# Recognizing the strand surface of RusA with a minibinder

A site built largely from β-strands poses two chemical problems. An exposed strand edge needs hydrogen-bond partners in the proper register, while the neighbouring face mixes aromatic, aliphatic and charged side chains that each need a suitable counterpart. The crossover junction endodeoxyribonuclease RusA from Bakolyvirus presented such a site to a 73-residue minibinder. Every structure and every judgement of binding here came from prediction, not measurement.

Target sequence: MLEFRSYTVPYPPSVNRIWRAVEGRVVLSKVGRDYYRKAEAHVLKPGRVPPAITGCCVVWVRLWMPDNRARDIDNPIKVLFDLLTRCKVWVDDSQVDELHVSRARDENGGRVDIIVQYN

Starting binder: NDNVPVRFESNGPNEEYRRAIEAHIAEGRREVRAVRRALGRRLTEAEAIAILSRHARLALLRSDYGPDAELPQ

The two are predicted to dock like this:
């Protein structure tokens, strides 16, 4: 069986806004907590949660950029993989054997399309 | 067995990705049949998946698709 799961989620905040240091610890900021709450709702939107993928995955990411500022295309990947792990799309991101990342321009405040291919 | 089922699931209005993948999977199945004839044997599941995956990659690399572009108003 060859399978694809497709997700559209909000573009994540920059990494320097996701985390903050509190008393020598690194924790999610309010911005980070708000992002994951919204993005998790998009991932779990169908109401039925399929089983976690346990085998190797190929992942396709299209970054629909929210603006024209210079942005590294690898910066959001950790946040997006953590999102999929939090939603139990897979067990762990070490299952990813192949990652494709491309940028595109979005006129509506940005988004990310993710396709997970597995068998 | 070289007759590999293909499934697509989506969290929302990603029908354009599904249609693009399905159209390219049809081309991939024609290639599986052509390769089977050339080799004189059935392909393994892994060999067939490799062919189908290459065609799905082409669908995903094309710039003329987007999940939100084909949605009704």
């Amino acid at each position: 069986m060859l399978e694809f799961r497709s997700y559209t989620v909000p573009y994540p905040p920059s990494v320097n806004r996701i985390w903050r240091a509190v008393e020598g610890r690194v924790v999610l900021s309010k911005v980070g907590r708000d992002y994951y709450r919204k993005a998790e709702a998009h991932v779990l939107k169908p109401g039925r949660v399929p089983p976690a993928i346990t085998g190797c995955c190929v992942v396709w990411v299209r970054l629909w950029m929210p603006d024209n500022r210079a942005r590294d295309i690898d910066n959001p990947i950790k946040v997006l993989f953590d999102l999929l792990t939090r939603c139990k799309v897979w067990v762990d991101d070490s299952q990813v054997d192949e990652l494709h990342v491309s940028r595109a321009r979005d006129e509506n405040g940005g988004r990310v399309d993710i396709i997970v291919q597995y068998n | 067995n070289d007759n590999v089922p293909v499934r697509f699931e989506s969290n929302g209005p990603n029908e354009e990705y599904r249609r693009a993948i399905e159209a390219h999977i049809a081309e991939g199945r024609r290639e599986v049949r052509a390769v089977r004839r050339a080799l004189g044997r059935r392909l393994t599941e892994a060999e067939a998946i490799a062919i189908l995956s290459r065609h799905a990659r082409l669908a995903l690399l094309r710039s003329d698709y987007g999940p939100d572009a084909e949605l009704p108003q």

The binder's strand paired with the target backbone at Leu2, Phe4 and Ser6. Binder Val6, Phe8, Ile21 and Ala56 gathered around target Phe4, while Arg57, Leu60 and Leu61 in the binder's second helix met target Trp60. Each round introduced two mutations into the incumbent, the best binder so far.

## Round 1: V4D and N11W

Grafting V4D and N11W onto the starting design greatly loosened its predicted grip, and neither was kept. In the binder's loops, Val4 had rested on target Met1, while Asn11 had hydrogen-bonded to the target backbone at Ser6, Thr8 and His42. The variant could not be placed reliably. A charge replacing a nonpolar contact, or a bulky indole replacing a small amide, could each have been responsible.

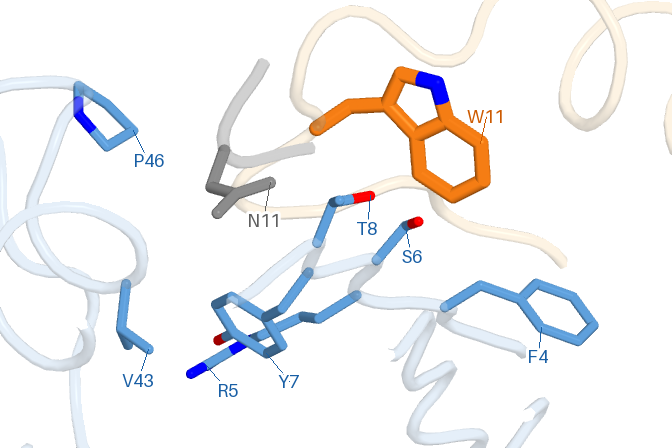
N11W, with the variant laid onto the earlier pose, showing the old side chain in gray, the new in orange and target residues, including Ser6, Tyr7 and Thr8, in blue. Each close-up shows one of several predicted models, with close polar atoms joined by dashes; only those that persist from model to model count as bonds in the text.

## Round 2: S63L and E70Q

For S63L with E70Q, the verdict was a predicted gain, making this the incumbent. In the binder's second helix, Ser63 had lacked a steady partner, whereas Leu63 made a backbone hydrogen bond to target Arg62. Loop position 70 stayed out of steady contact. Binder Asp64 gained a salt bridge to target Arg62 and a hydrogen bond to target Ser102, suggesting that this stretch of helix had settled more favorably.

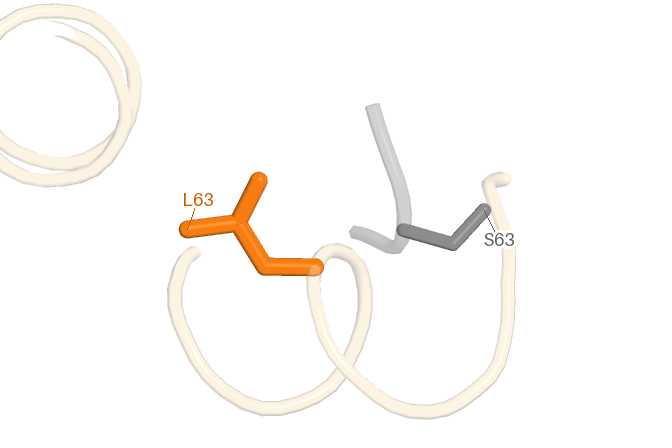
S63L, with no target residue near enough to be drawn.

## Round 3: N14H and L61A

In the N14H, L61A mutant, predicted binding was sharply diminished, and the incumbent stood. Binder loop residue Asn14 had hydrogen-bonded to target Ser6 and Thr8; in a different pose, histidine lay against target Thr8, Val9 and His42. Binder position 61 traded a glancing contact with target Trp60 for one with Arg62. Either mutation might have prompted the rearrangement.

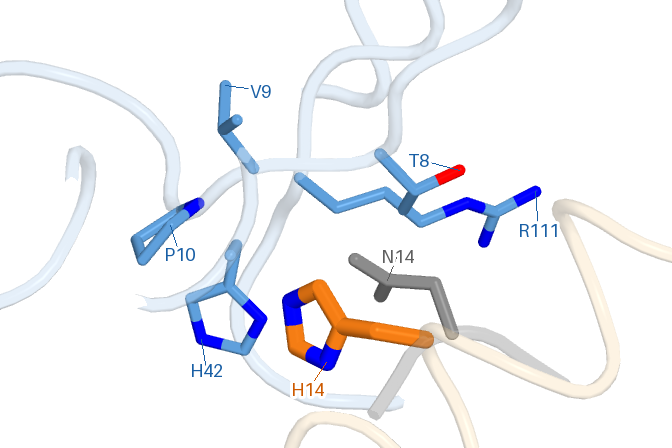
N14H near target Thr8, Val9 and His42, with the old binder laid onto the new pose.

## Round 4: V4L and I21V

The V4L, I21V variant was expected to bind far more weakly than the incumbent and was dropped. Binder Leu4 still touched target Met1, and Val21, in the first helix, still met target Phe4. A salt bridge that the incumbent made between binder Glu9 and target Arg48 disappeared, but the contacts at the mutated positions did not explain so large a loss.

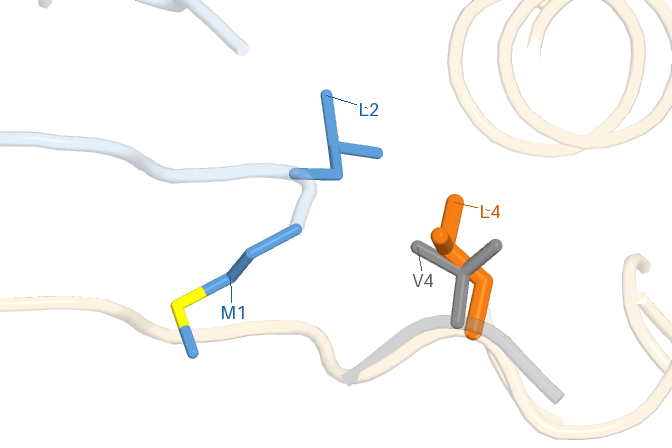
V4L beside target Met1 and Leu2.

## Round 5: F8V and L52Y

Introducing F8V and L52Y greatly weakened the modelled grip, so the incumbent remained. Binder strand residue Phe8 had packed against target Phe4 and Ser6, while Leu52 in the second helix had only grazed target Leu2. No dependable pose emerged. Loss of aromatic packing and crowding by tyrosine were both plausible causes.

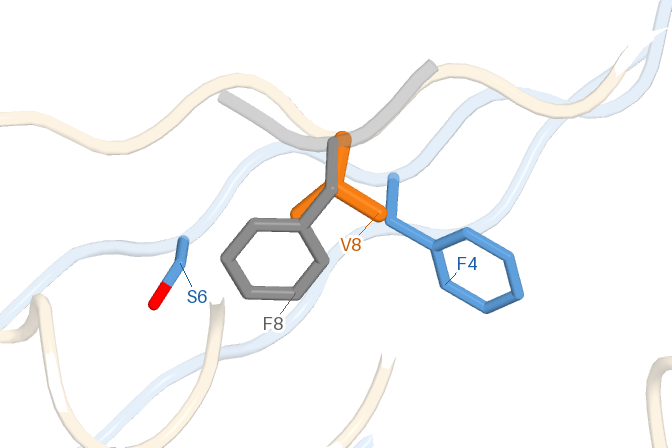
F8V beside target Phe4 and Ser6.

## Round 6: E9R and I21V

The verdict on E9R with I21V was a large predicted loss, and both were discarded. Binder Arg9 kept the backbone pairing with target Phe4 and Ser6, but charge reversal removed the salt bridge to target Arg48. Binder Val21 again touched target Phe4. Electrostatics offered an explanation, although I21V had now accompanied two large losses.

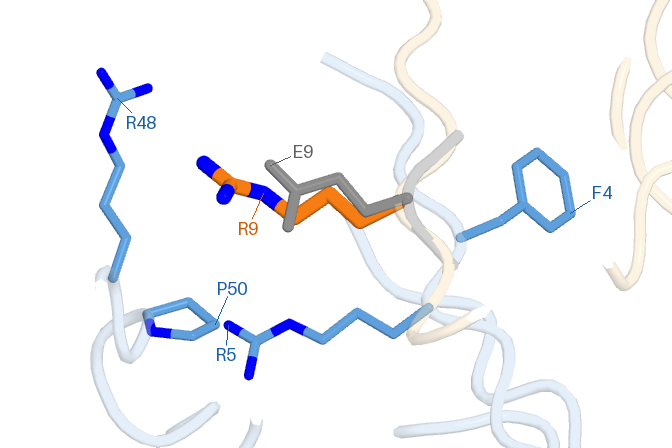
E9R with target Phe4, Arg5, Arg48 and Pro50.

## Round 7: E16D and I49T

With E16D and I49T, computed binding was diminished, and the incumbent stayed. Glu16 in the binder's first helix had formed a salt bridge with target Arg62, whereas aspartate found no lasting partner. In the second helix, Thr49 only brushed target Asn119, against which isoleucine had packed. Both shorter side chains may have lacked the necessary reach.

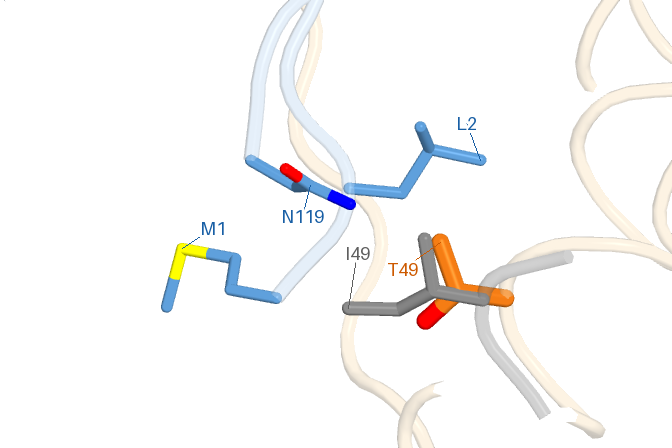
I49T with target Met1, Leu2 and Asn119.

## Round 8: R57P and L60F

Binding of the R57P, L60F variant was expected to be much weaker, and it was set aside. Binder Pro57 still touched target Trp60 but lost arginine's salt bridge to target Glu98, and the binder's Glu9 bridge also vanished. Binder Phe60 added contacts with target Val61 and Arg62. Proline, which lacks a backbone amide hydrogen, may have distorted the second helix.

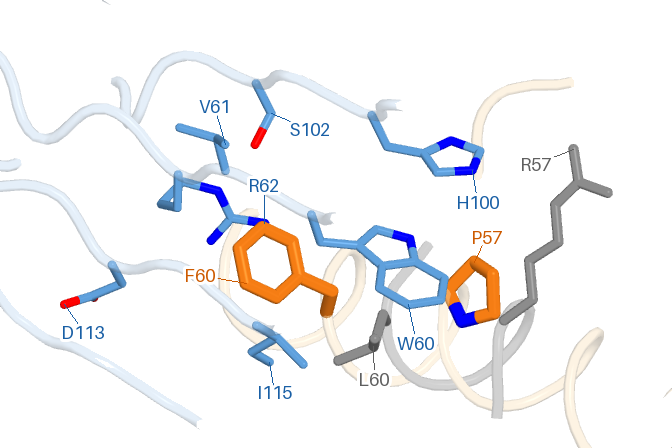
L60F and R57P among target residues including Trp60, Arg62 and Ile115.

## Round 9: S53L and A56Y

Placing S53L and A56Y in the second helix markedly loosened the predicted grip, and neither was retained. Binder position 53 exchanged a hydrogen bond to target Gln117 for packing on target Phe4, Trp60 and Ile115. Position 56 moved from target Phe4 to Ser6 and Ile115. The pose shifted, and binder Asn11 lost its backbone pairing with target Ser6, as though the added bulk had levered the binder aside.

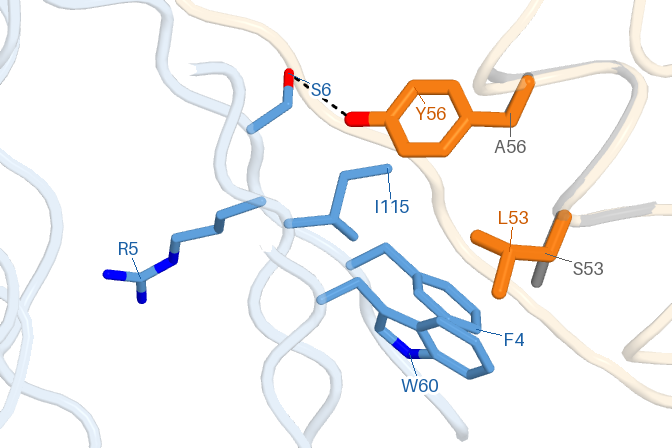
A56Y and S53L near target Phe4, Ser6, Trp60 and Ile115, with the old binder laid onto the new pose.

## Round 10: F8Q and L61R

F8Q with L61R drew a verdict of heavy predicted loss, leaving the incumbent in place. Binder Phe8 had lain against target Phe4 and Ser6, and Leu61 had skimmed target Trp60. The variant's placement was too uncertain to assign contacts, but polar replacements may have suited these nonpolar positions poorly.

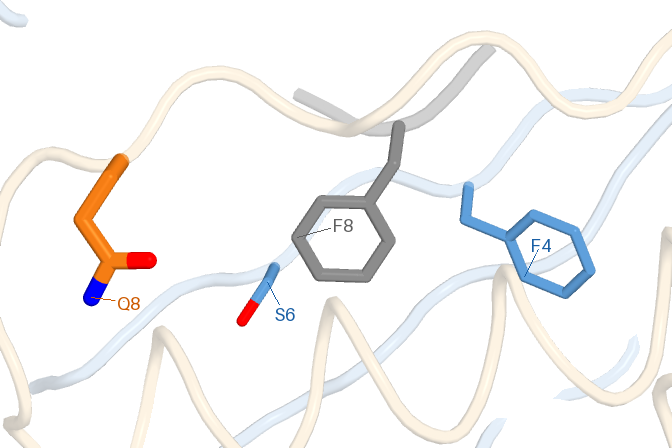
F8Q near target Phe4 and Ser6, with the variant laid onto the earlier pose.

## Round 11: V6Y and R57M

The V6Y, R57M mutant showed reduced predicted binding and was not kept. On the binder's strand, Tyr6 retained target Leu2 but lost Phe4. Binder Met57 packed against target Trp60 and His100 but could not form arginine's salt bridge to Glu98. The binder's Glu9 bridge disappeared too, so both packing and charge pairing may have suffered.

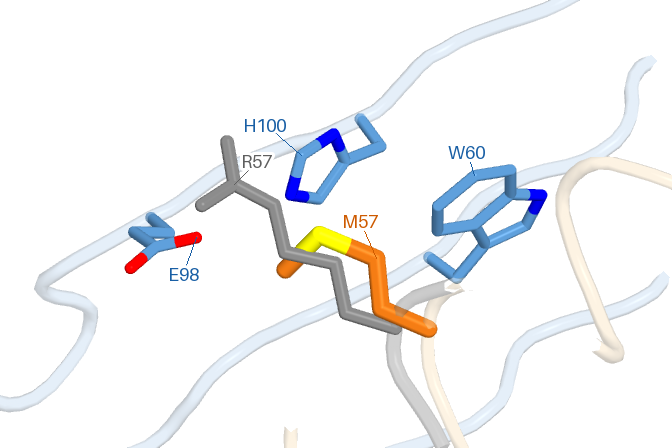
R57M with target Trp60, Glu98 and His100.

## Round 12: F8L and N14Y

For F8L with N14Y, the expectation was far weaker binding, and the incumbent held. Binder Leu8 lost phenylalanine's contacts with target Phe4 and Ser6. In a different pose, binder Tyr14 replaced asparagine's hydrogen bonds with packing on target Thr8, Val9, Pro10, His42 and Arg111. Every replacement of binder Phe8 had accompanied a large loss, suggesting that its ring mattered, though it was never changed alone.

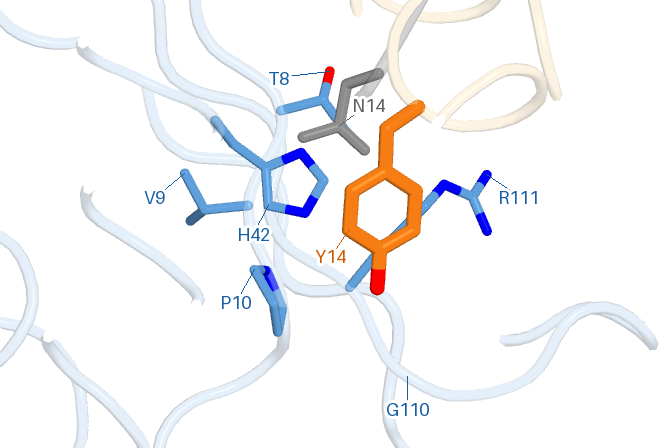
N14Y near target Thr8, Pro10, His42 and Arg111, with the old binder laid onto the new pose.

## Round 13: E9V and E45N

Grafting on E9V and E45N greatly slackened the computed grip, and the pair was dropped. Binder Val9 preserved strand pairing but offered no charge to target Arg48. In the binder's second helix, Asn45 lost glutamate's hydrogen bond to the backbone of target Met1. Removing either carboxylate could have released a useful tether.

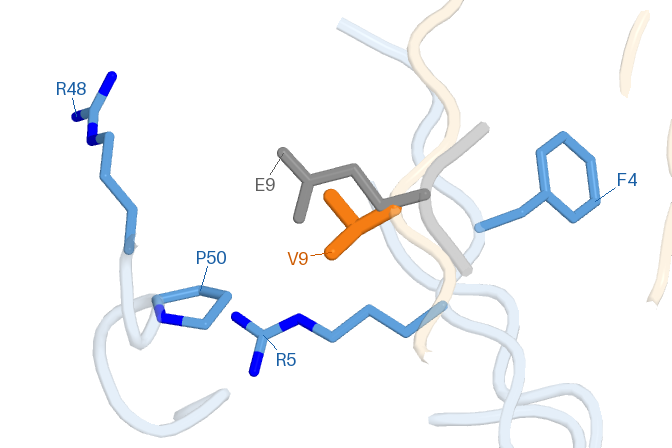
E9V with target Phe4, Arg5, Arg48 and Pro50.

## Round 14: N14H and D64L

The verdict on N14H with D64L was a predicted gain, and the variant became the incumbent. Binder His14 kept the hydrogen bonds to target Ser6 and Thr8 while packing on both and on Tyr7. Binder Leu64 surrendered the salt bridge to target Arg62 but lay against target Trp60, His100 and Ser102, a plausible home for a nonpolar side chain. Binder Tyr17 gained a hydrogen bond to target Arg62. Since N14H had also appeared in round 3, that loss probably depended on its accompanying changes.

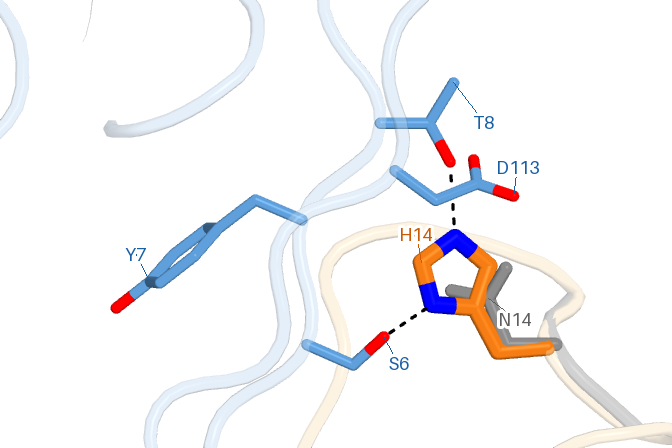
N14H with target Ser6, Tyr7, Thr8 and Asp113.

## Round 15: I49N and Y65H

In the I49N, Y65H mutant, modelled binding was diminished, and neither mutation was carried forward. Binder Asn49 hydrogen-bonded to target Asn119 instead of packing against it. Further along the second helix, Tyr65 had bonded to the backbone of target Val101 and rested on Ser102, but histidine scarcely reached either. The new polar contact apparently did not repay what was lost.

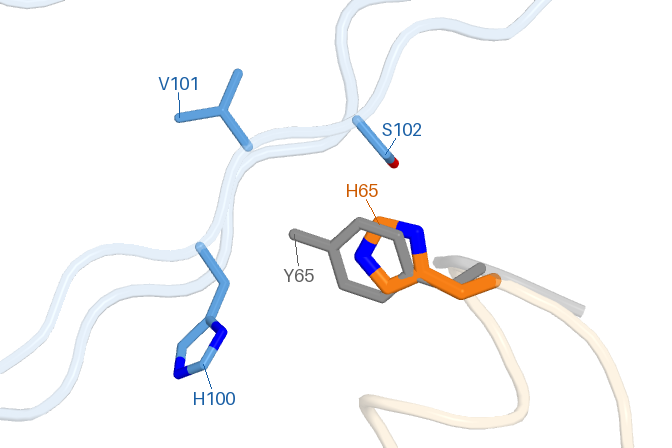
Y65H beside target His100, Val101 and Ser102.

## Round 16: S10L and Y17F

The S10L, Y17F variant was expected to bind on par with the incumbent, which stayed. Binder strand residue Leu10 touched target Ser6 more lightly than serine had. In the first helix, Phe17 lost tyrosine's hydrogen bonds to target Arg62 and Asp113 but packed against both and Ile115. The ring may therefore have mattered more than its hydroxyl.

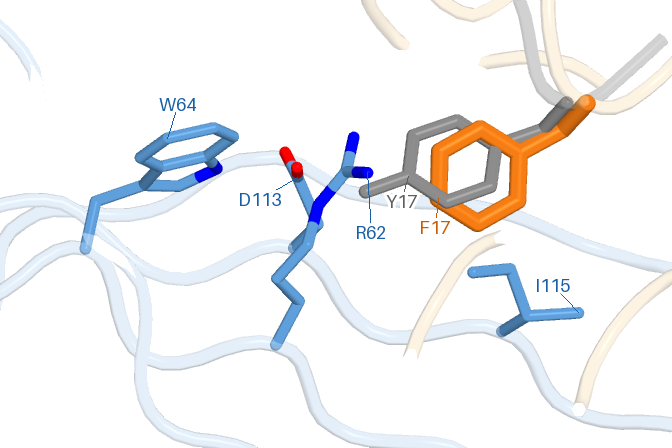
Y17F with target Arg62, Trp64, Asp113 and Ile115.

## Round 17: H24G and Y65F

Adding H24G and Y65F tightened the predicted grip, producing a new incumbent. Position 24 in the binder's first helix had no steady target partner before or after. Binder Phe65 gave up the hydrogen bond to target Val101 and lay across His100, Val101 and Ser102, while binder Ser53 regained a bond to target Gln117 that had lapsed in round 14. Binder Leu64 left target His100 and Ser102 for Arg62. Broader ring packing was a plausible cause, although glycine could have acted indirectly.

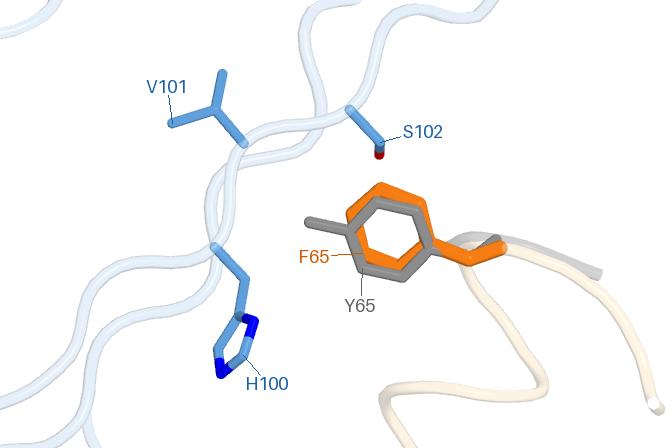
Y65F beside target His100, Val101 and Ser102.

## Round 18: E16H and F65W

For E16H with F65W, the verdict was a predicted loss, and the incumbent remained. Binder His16 lost glutamate's salt bridge to target Arg62, and binder Tyr17 lost its hydrogen bond to the same residue. Despite its size, binder Trp65 kept only target Val101 and Ser102, leaving His100. Lost charge pairing or a poorer ring fit could have accounted for the decline.

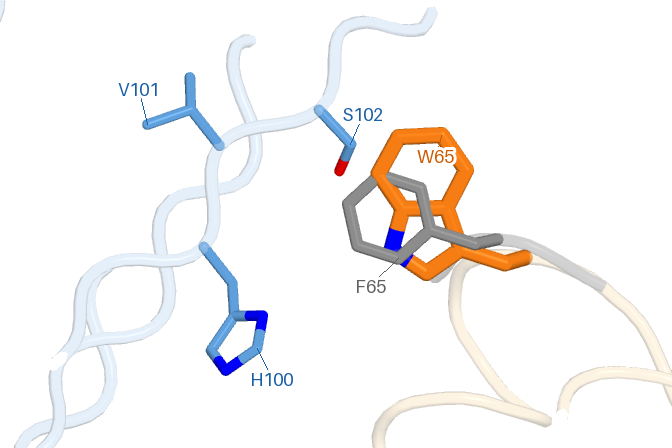
F65W beside target His100, Val101 and Ser102.

## The resulting design and the target's preferences

The best design was that of round 17, predicted to bind far better than the start. It carried N14H, H24G, S63L, D64L, Y65F and E70Q.

Final binder: NDNVPVRFESNGPHEEYRRAIEAGIAEGRREVRAVRRALGRRLTEAEAIAILSRHARLALLRLLFGPDAQLPQ

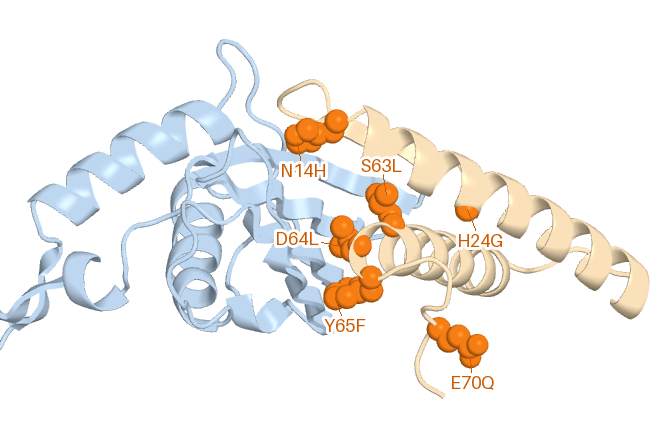
The whole final complex, with the target pale blue, the binder pale orange and side chains that differ from the start as orange spheres.

Because mutations came in pairs, preferences at single positions remained inferences. The predictions favored a binder strand paired with the target's edge from Leu2 to Ser6, followed by hydrogen-bonding side chains at binder Asn11 and His14. They also favored keeping binder Val6, Phe8, Ile21 and the small Ala56 as a nonpolar cluster around target Phe4.

Across the target's face, the favored binder placed Leu60 and Leu64 against target Trp60, Phe65 along target His100 to Ser102, Ile49 against target Asn119, and an aromatic ring at position 17 near target Ile115. Long charged side chains complemented this packing, with binder Glu16 meeting target Arg62, Arg57 meeting target Glu98, and Glu45 meeting the backbone of target Met1. Binder Glu9 also appeared worth keeping, although its salt bridge was absent from the final model.

The predictions disfavored variants that replaced binder Phe8 or Leu61, shortened Ile21, removed those long charged side chains, or put proline at 57 or bulk at 53 and 56. They favored added nonpolar contact where it left the strand pairing and the overall pose intact.